User: How can a small helical protein grip a patch of strands and loops where acidic side chains lie among exposed aromatic rings? The target is a MORN repeat variant from Paenibacillus.

Target sequence: MEEINILSKEEVLLNGLEFTGDVCFDGDYGDQIFDKSIEDGGNPVTGLVYEKYRNGNLAHYCYYVDGVPDGAYVTYYADGKIEGFKRMRNGAIAGKSISWFKNGEIRSTSVS

Starting minibinder: MTKKEAIEEIREIFKDDDKDLTMYEKLEKIAAAVRLMDAAGISKKMIKKFIKNMNKKNYKKDLEKLLEEILNQ

In silico complex, binder last:
Amino acid sequence: MEEINILSKEEVLLNGLEFTGDVCFDGDYGDQIFDKSIEDGGNPVTGLVYEKYRNGNLAHYCYYVDGVPDGAYVTYYADGKIEGFKRMRNGAIAGKSISWFKNGEIRSTSVS
Amino acid sequence: MTKKEAIEEIREIFKDDDKDLTMYEKLEKIAAAVRLMDAAGISKKMIKKFIKNMNKKNYKKDLEKLLEEILNQ
Repeated sequence: MEEINILSKEEVLLNGLEFTGDVCFDGDYGDQIFDKSIEDGGNPVTGLVYEKYRNGNLAHYCYYVDGVPDGAYVTYYADGKIEGFKRMRNGAIAGKSISWFKNGEIRSTSVS
Repeated sequence: MTKKEAIEEIREIFKDDDKDLTMYEKLEKIAAAVRLMDAAGISKKMIKKFIKNMNKKNYKKDLEKLLEEILNQ
């Protein structure tokens, strides 16, 4: 199986920026994330960004370069088990994708 | 493509599903919608109004009204 690099939840929560609604979608196609709108002088985000479920568990994370997904995109079920992995490059899926059932068994794999 | 065709395709993109969208999923859908609007000749002003609506947590509340406004321009 091709190696996938998934950050620990501790690393994500320690090093990432939590998406809380202060991030906005902008750019010519509305497909970049910015720290505020371009009109208001915002800059595209570079770094790790994550969201949490209401119960406090990590819901997903992705790395962004100049506001565009570029790296591992990882999702979790609300109970904390991994749901999915996608390799992102320049805003598109480019590489390995895996999804899992809640019981931890692999649901699907693909390569883009 | 016509405005009507573009708006109908955009409605399909944002067709309600069973879960909340992640940031990536939302970015993907916004990009697809804006490209359809651009191909249909919809004004940059209306495209920016659409993008601004998508930044709202409750963006679905006003989405259909906005699409109808775009269609009637």

Advisor: It has to cover the rings while finding partners for the charges and backbone groups it takes out of water. Every binding verdict here rests on computed structures, and nothing is measured. The starting binder has no reliably predicted position on the target.

User: True or false: with Y24Q and A31E, both in the binder's second helix, predicted binding is less tight than at the start.

Advisor: False; it is roughly equal. Gln24 rests against target Tyr73, while Glu31 meets target Asp31, where like charges may repel. The starting design stays.

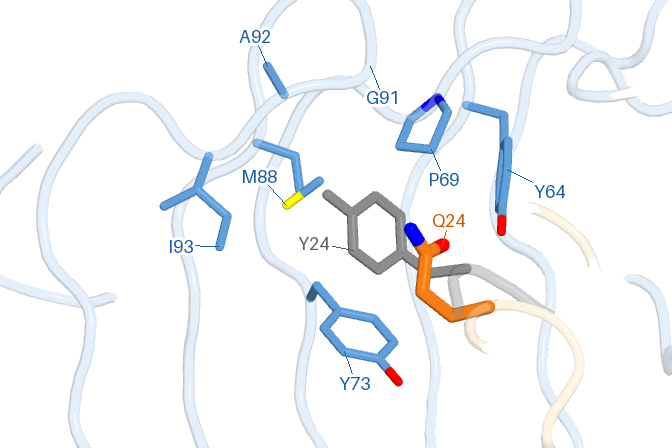
Y24Q near target Tyr64, Pro69 and Tyr73, with the old side chain gray, the new one orange and target residues blue. These views use one predicted model apiece and draw its polar contacts as dashes; some don't hold up in repeat predictions, and the text doesn't count them.

User: How would you characterise the impact of Y24F on the bound state?

Advisor: The modelled bound state is about the same. Removing the hydroxyl leaves the binder's placement uncertain, so the mutation is not kept.

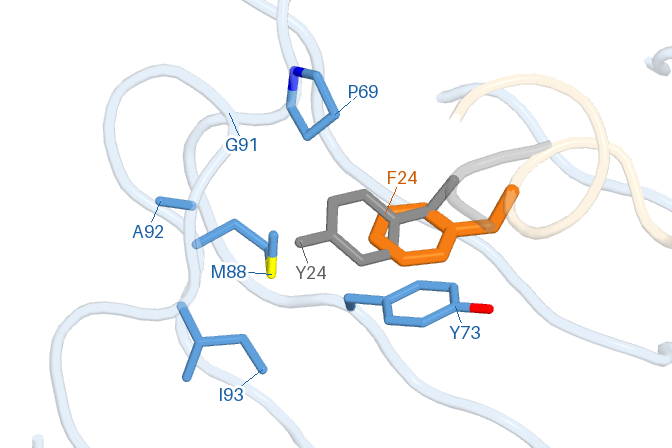
Y24F with target Pro69, Tyr73 and Met88.

User: Is binding enhanced by Y24S together with N55Q, in the third helix?

Advisor: No, it is predicted to diminish. One mutation removes a ring and the other lengthens an amide, but without a dependable pose neither can be blamed.

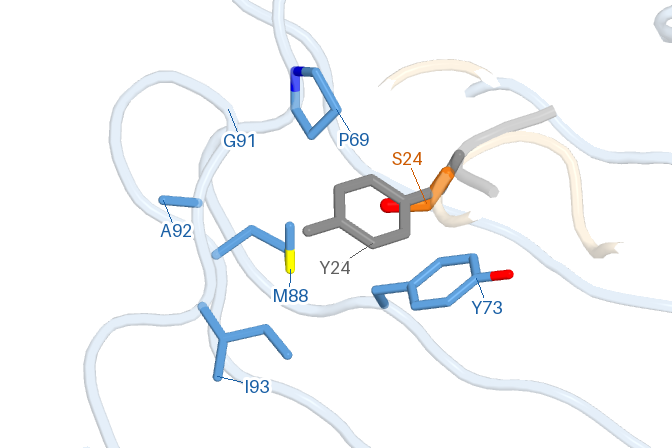
Y24S with target Pro69, Tyr73 and Ile93.

User: True or false: Y24H with R35Q, both in the second helix, loosens predicted binding.

Advisor: False; it is roughly equal. His24 lies against target Tyr73, and Gln35 finds no lasting partner. Neither is carried forward.

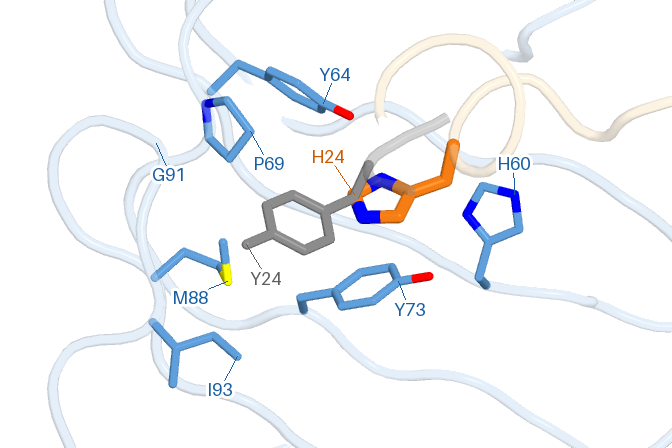
Y24H with target His60, Tyr64 and Tyr73.

User: What do V34I, in the second helix, and N55V do to the bound state?

Advisor: They destabilise it in the model. Both add hydrophobic character, yet the binder still has no settled position, so contacts offer no explanation.

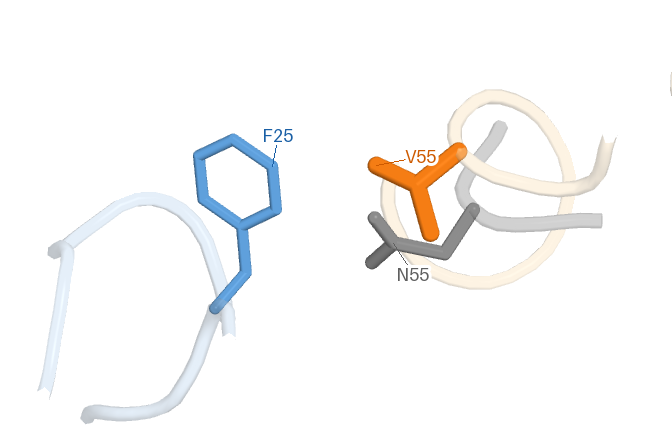
N55V beside target Phe25, with the old binder laid onto the new pose.

User: Is binding enhanced by L27F in the second helix plus I51R in the third?

Advisor: No, the prediction is weaker binding. A ring and a positive charge might seem suited to this surface, but no trustworthy pose emerges.

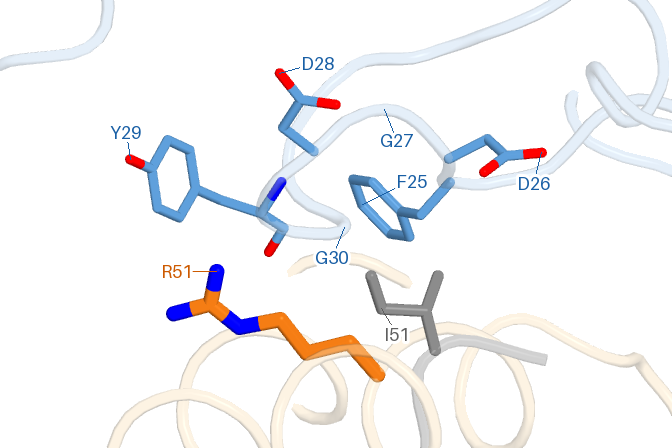
I51R with target Phe25, Asp26, Asp28 and Tyr29.

User: True or false: N55V alone is expected to bind less tightly than the starting design.

Advisor: True. Placement remains uncertain, but trading this amide for a branched hydrocarbon is unfavorable by itself, which could account for the earlier result with V34I.

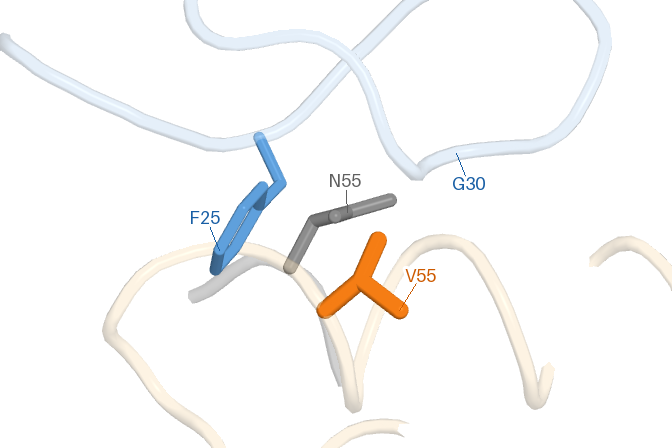
N55V near target Phe25 and Gly30, with the old binder laid onto the new pose.

User: How do V34L and N55F affect the bound state?

Advisor: It is predicted to be destabilised, again with no reliable pose. Every design replacing binder Asn55 has fared worse, suggesting that its short amide matters.

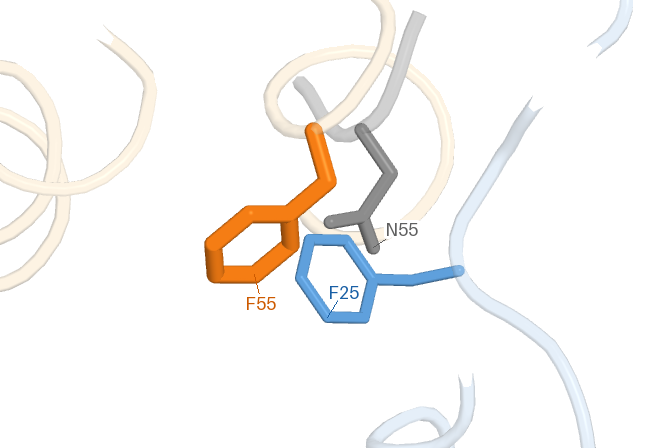
N55F beside target Phe25, with the old binder laid onto the new pose.

User: Is binding enhanced by K44R, in the third helix?

Advisor: Yes, predicted binding is enhanced. The binder now has a credible pose, with Arg44 hydrogen bonding to the backbone of target Asp28. The charge is unchanged, so arginine's reach and broad hydrogen-bonding tip probably help anchor that loop. This becomes the best design so far.

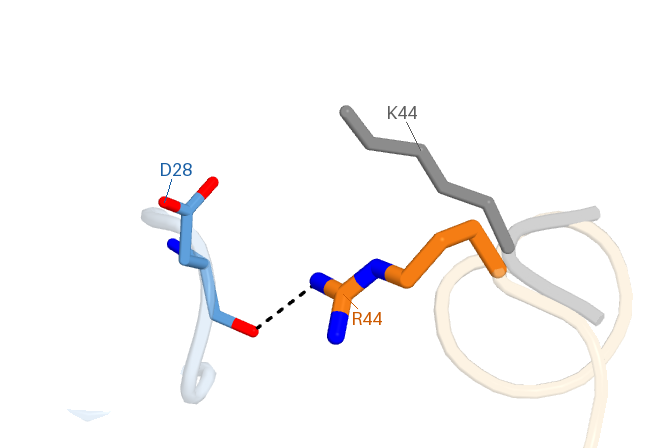
K44R beside target Asp28.

User: True or false: adding T22L, in the loop before the second helix, makes predicted binding less tight.

Advisor: False; it is tighter. Thr22 touched target His60 and hydrogen bonded to Tyr73, whereas Leu22 nestles against target Glu51 and Tyr53. Binder Met23 leaves target Val49 and His60, and the backbone of binder Tyr24 gains a hydrogen bond to Glu51. The hydrophobic side chain seems to reseat this end of the helix. T22L is kept.

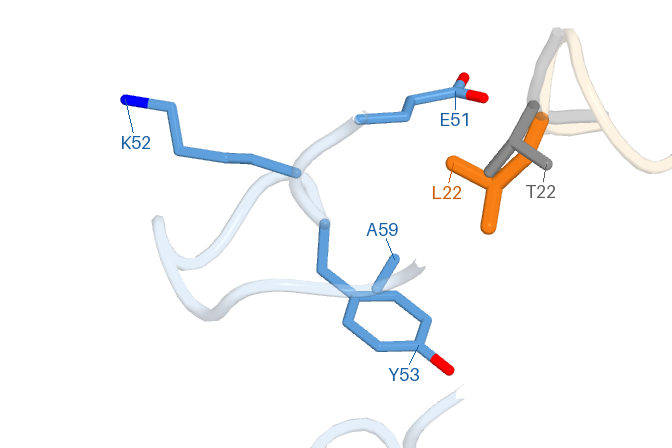
T22L with target Glu51, Lys52, Tyr53 and Ala59, the old binder laid onto the new pose.

User: How would you characterise the impact of V34L with R35W?

Advisor: The modelled bound state is strongly destabilised. Binder Val34 and Arg35 both leaned on target Tyr29, and neither replacement holds a steady contact. Packing on target Gly30 and Asp31 also slips. These shapes may fit the loop poorly, though their effects cannot be separated. Both are dropped.

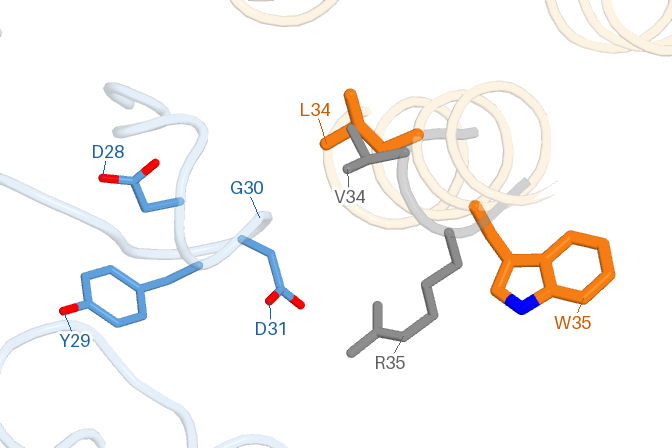
V34L and R35W with target Asp28, Tyr29, Gly30 and Asp31.

User: Is binding enhanced by M23R and L27M, in the second helix?

Advisor: Yes, according to the prediction. Arg23 keeps methionine's contacts with target Phe19 and Phe25 and its backbone hydrogen bond to Glu51, while adding hydrogen bonds to the backbone of target Thr20 and Val23. Met27, like leucine, touches target Phe25 and Asp31, but loses Ile33. Arginine's new bonds plausibly outweigh binder Glu28's lost salt bridge to target Lys86, though credit belongs to the pair. This is now the best design so far.

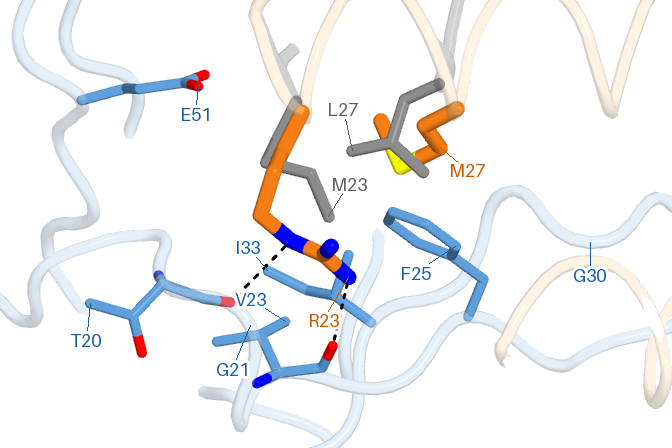
M23R and L27M with target Thr20, Gly21, Val23, Phe25 and Glu51.

User: True or false: D17A, in a binder loop, weakens predicted binding.

Advisor: True, and by a large margin. Neither side chain touches the target steadily, so direct contacts don't explain it. Binder Arg23 loses its hold on target Thr20 and Gly21, and binder Tyr24 leaves Phe19, so Asp17 may help position the nearby helix. It stays.

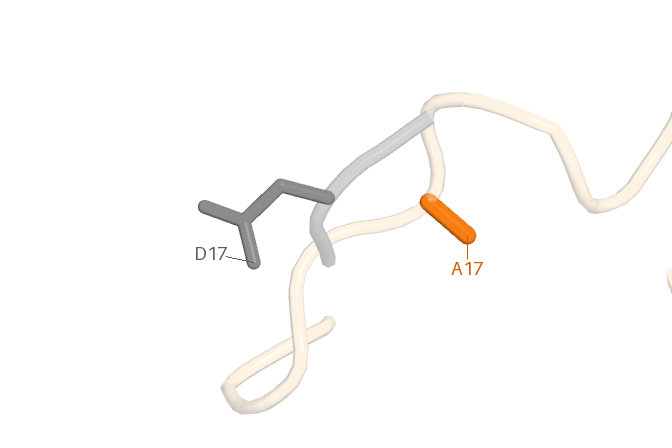
D17A, with the old binder laid onto the new pose and no target residue close enough to draw.

User: What does R23K do to the bound state?

Advisor: It is greatly destabilised in the model. Lys23 retains target Phe19 and the backbone bond to Glu51, but gives up Gly21, Phe25 and the hydrogen bonds to Thr20 and Val23. Positive charge alone appears insufficient, probably because arginine's flat guanidinium can bridge backbone carbonyls. Arg23 stays.

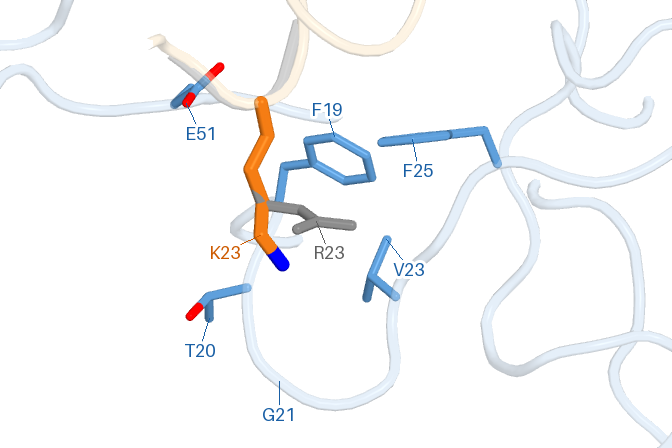
R23K with target Phe19, Thr20, Val23, Phe25 and Glu51.

User: Is binding enhanced by M27I?

Advisor: No, computed binding is diminished. Ile27 keeps target Phe25 and Asp31 and adds Phe19, but binder Tyr24 loses target Phe19 and Tyr73, and binder Leu22 loses Ala59. The branched side chain may displace neighbours that flexible methionine accommodates. Met27 stays.

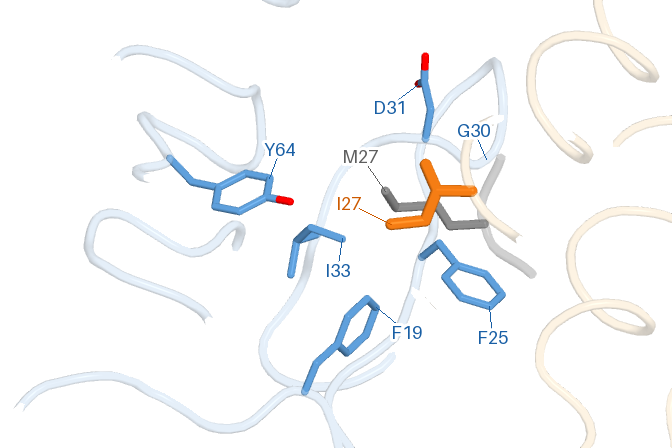
M27I with target Phe19, Phe25, Asp31 and Ile33.

User: True or false: Y24F with I51L is predicted to bind less tightly than the best design so far.

Advisor: True, far less tightly. Phe24 keeps target His60 and its backbone bond to Glu51, but loses Phe19 and Tyr73. Leu51 touches target Gly30 as isoleucine did, while binder Arg23 loses Thr20 and Phe25. Y24F alone made little difference earlier, but that binder was not reliably docked, so either mutation could be responsible. Neither is kept.

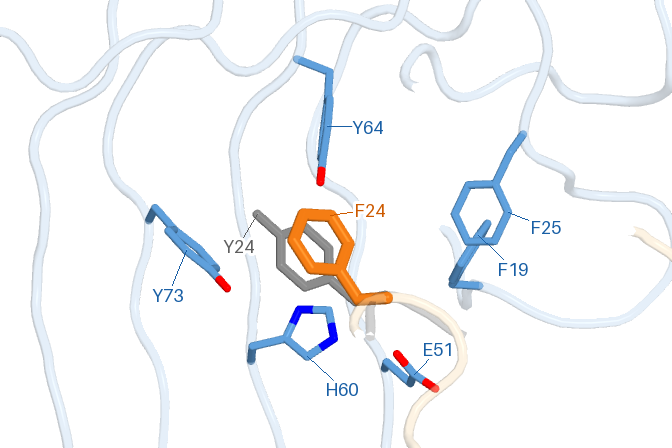
Y24F with target Phe19, Glu51, His60 and Tyr73.

User: How would you characterise the impact of M27R with A31T?

Advisor: The predicted bound state is destabilised. Arg27 retains target Phe25 and Asp31 and adds a hydrogen bond to Tyr64. Thr31 trades contact with target Asp31 for a bond to Tyr29's backbone. Binder Arg23 gains a salt bridge to target Glu51 but loses Val23 and Phe25, so the new polar contacts may come at the expense of better ones. Both mutations are dropped.

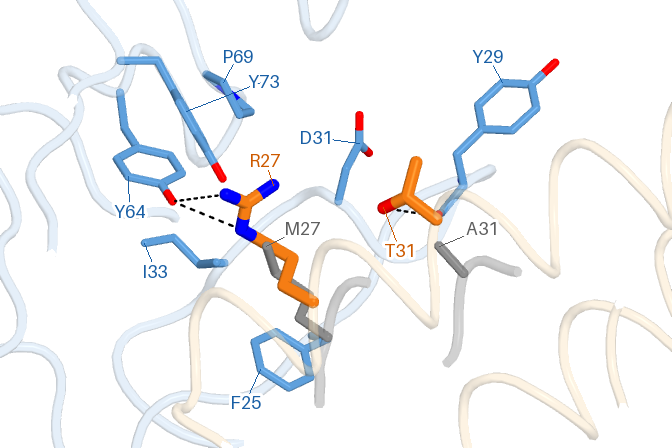
M27R and A31T with target Phe25, Tyr29, Asp31 and Tyr64.

User: Is binding enhanced by A31S?

Advisor: No, it is essentially unaltered in the prediction. Ser31 keeps alanine's contact with target Asp31 and adds a hydrogen bond, which perhaps only replaces one to water. Ala31 stays.

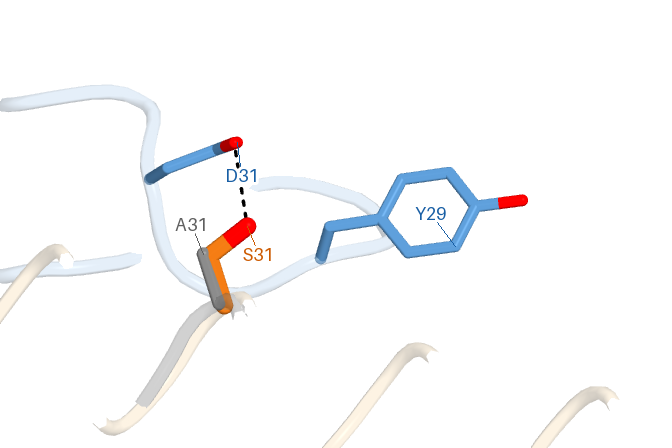
A31S with target Tyr29 and Asp31.

User: True or false: Y24S with I30A, both in the second helix, loosens predicted binding.

Advisor: False; it tightens. Ser24 gives up tyrosine's contacts with target Phe19 and Tyr73, but its hydroxyl can hydrogen bond to Glu51 and His60. Ala30 keeps target Phe25 and releases Gly30. Binder Arg23 shifts a hydrogen bond from target Thr20 to Gly21, while binder Met27 reaches Ile33 and binder Asp38 reaches Tyr29. Smaller side chains may let the helix settle closer, though neither mutation is isolated. Y24S fared worse beside N55Q in the starting binder, so context seems to matter. Both mutations are kept.

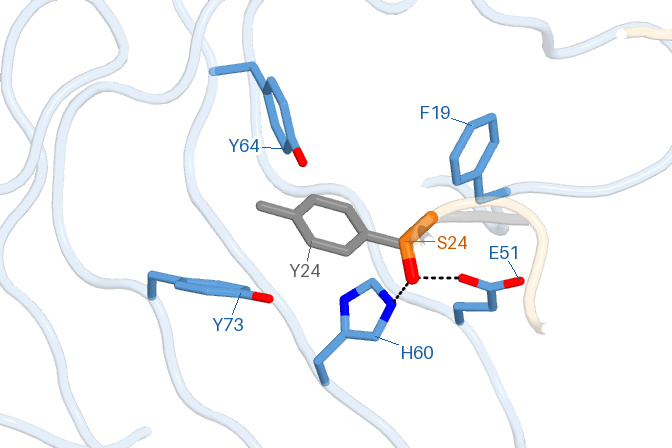
Y24S with target Phe19, Glu51, His60 and Tyr73.

User: Which design is best overall?

Advisor: The one carrying T22L, M23R, Y24S, L27M, I30A and K44R. It has a confidently modelled interface and is predicted to bind far better than the start.

Final sequence: MTKKEAIEEIREIFKDDDKDLLRSEKMEKAAAAVRLMDAAGISRKMIKKFIKNMNKKNYKKDLEKLLEEILNQ

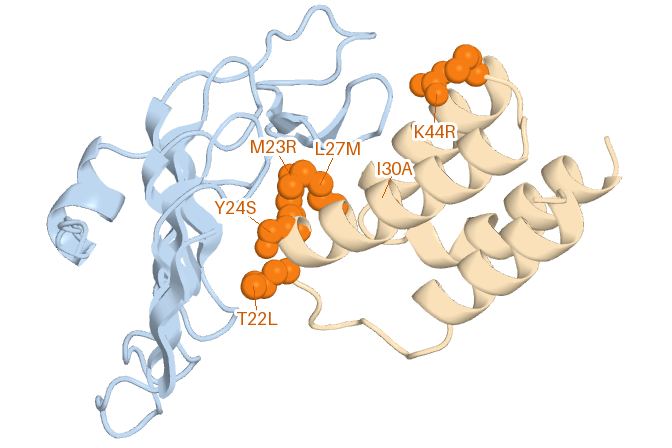
The whole final complex, with the target pale blue, the binder pale orange and side chains that differ from the start as orange spheres.

User: What does this target want from a binder?

Advisor: The predictions favor a helix that covers the target's aromatic rings, with polar anchors at either side. At one end, they favor hydrophobic Leu22 against target Glu51, Tyr53 and Ala59, Arg23 bonding to the backbone of Gly21 and Val23, and, alongside Ala30, a small hydroxyl at position 24 for Glu51 and His60.

In the middle, flexible Met27 spans target Phe19, Phe25, Asp31 and Ile33. Binder Lys26, Ala30 and Met54 also cover Phe25, and Asn55 hydrogen bonds to its backbone. Further along, binder Val34, Arg35 and Asp38 meet target Tyr29, and Arg44 grips Asp28. Salt bridges also join binder Asp20, Arg35 and Lys52 to target Arg54, Asp31 and Glu39, respectively.

The predictions argue against lysine at 23, isoleucine at 27, enlarging 34 and 35 together, and replacing Asn55. They also favor keeping Asp17, although it makes no steady contact with the target.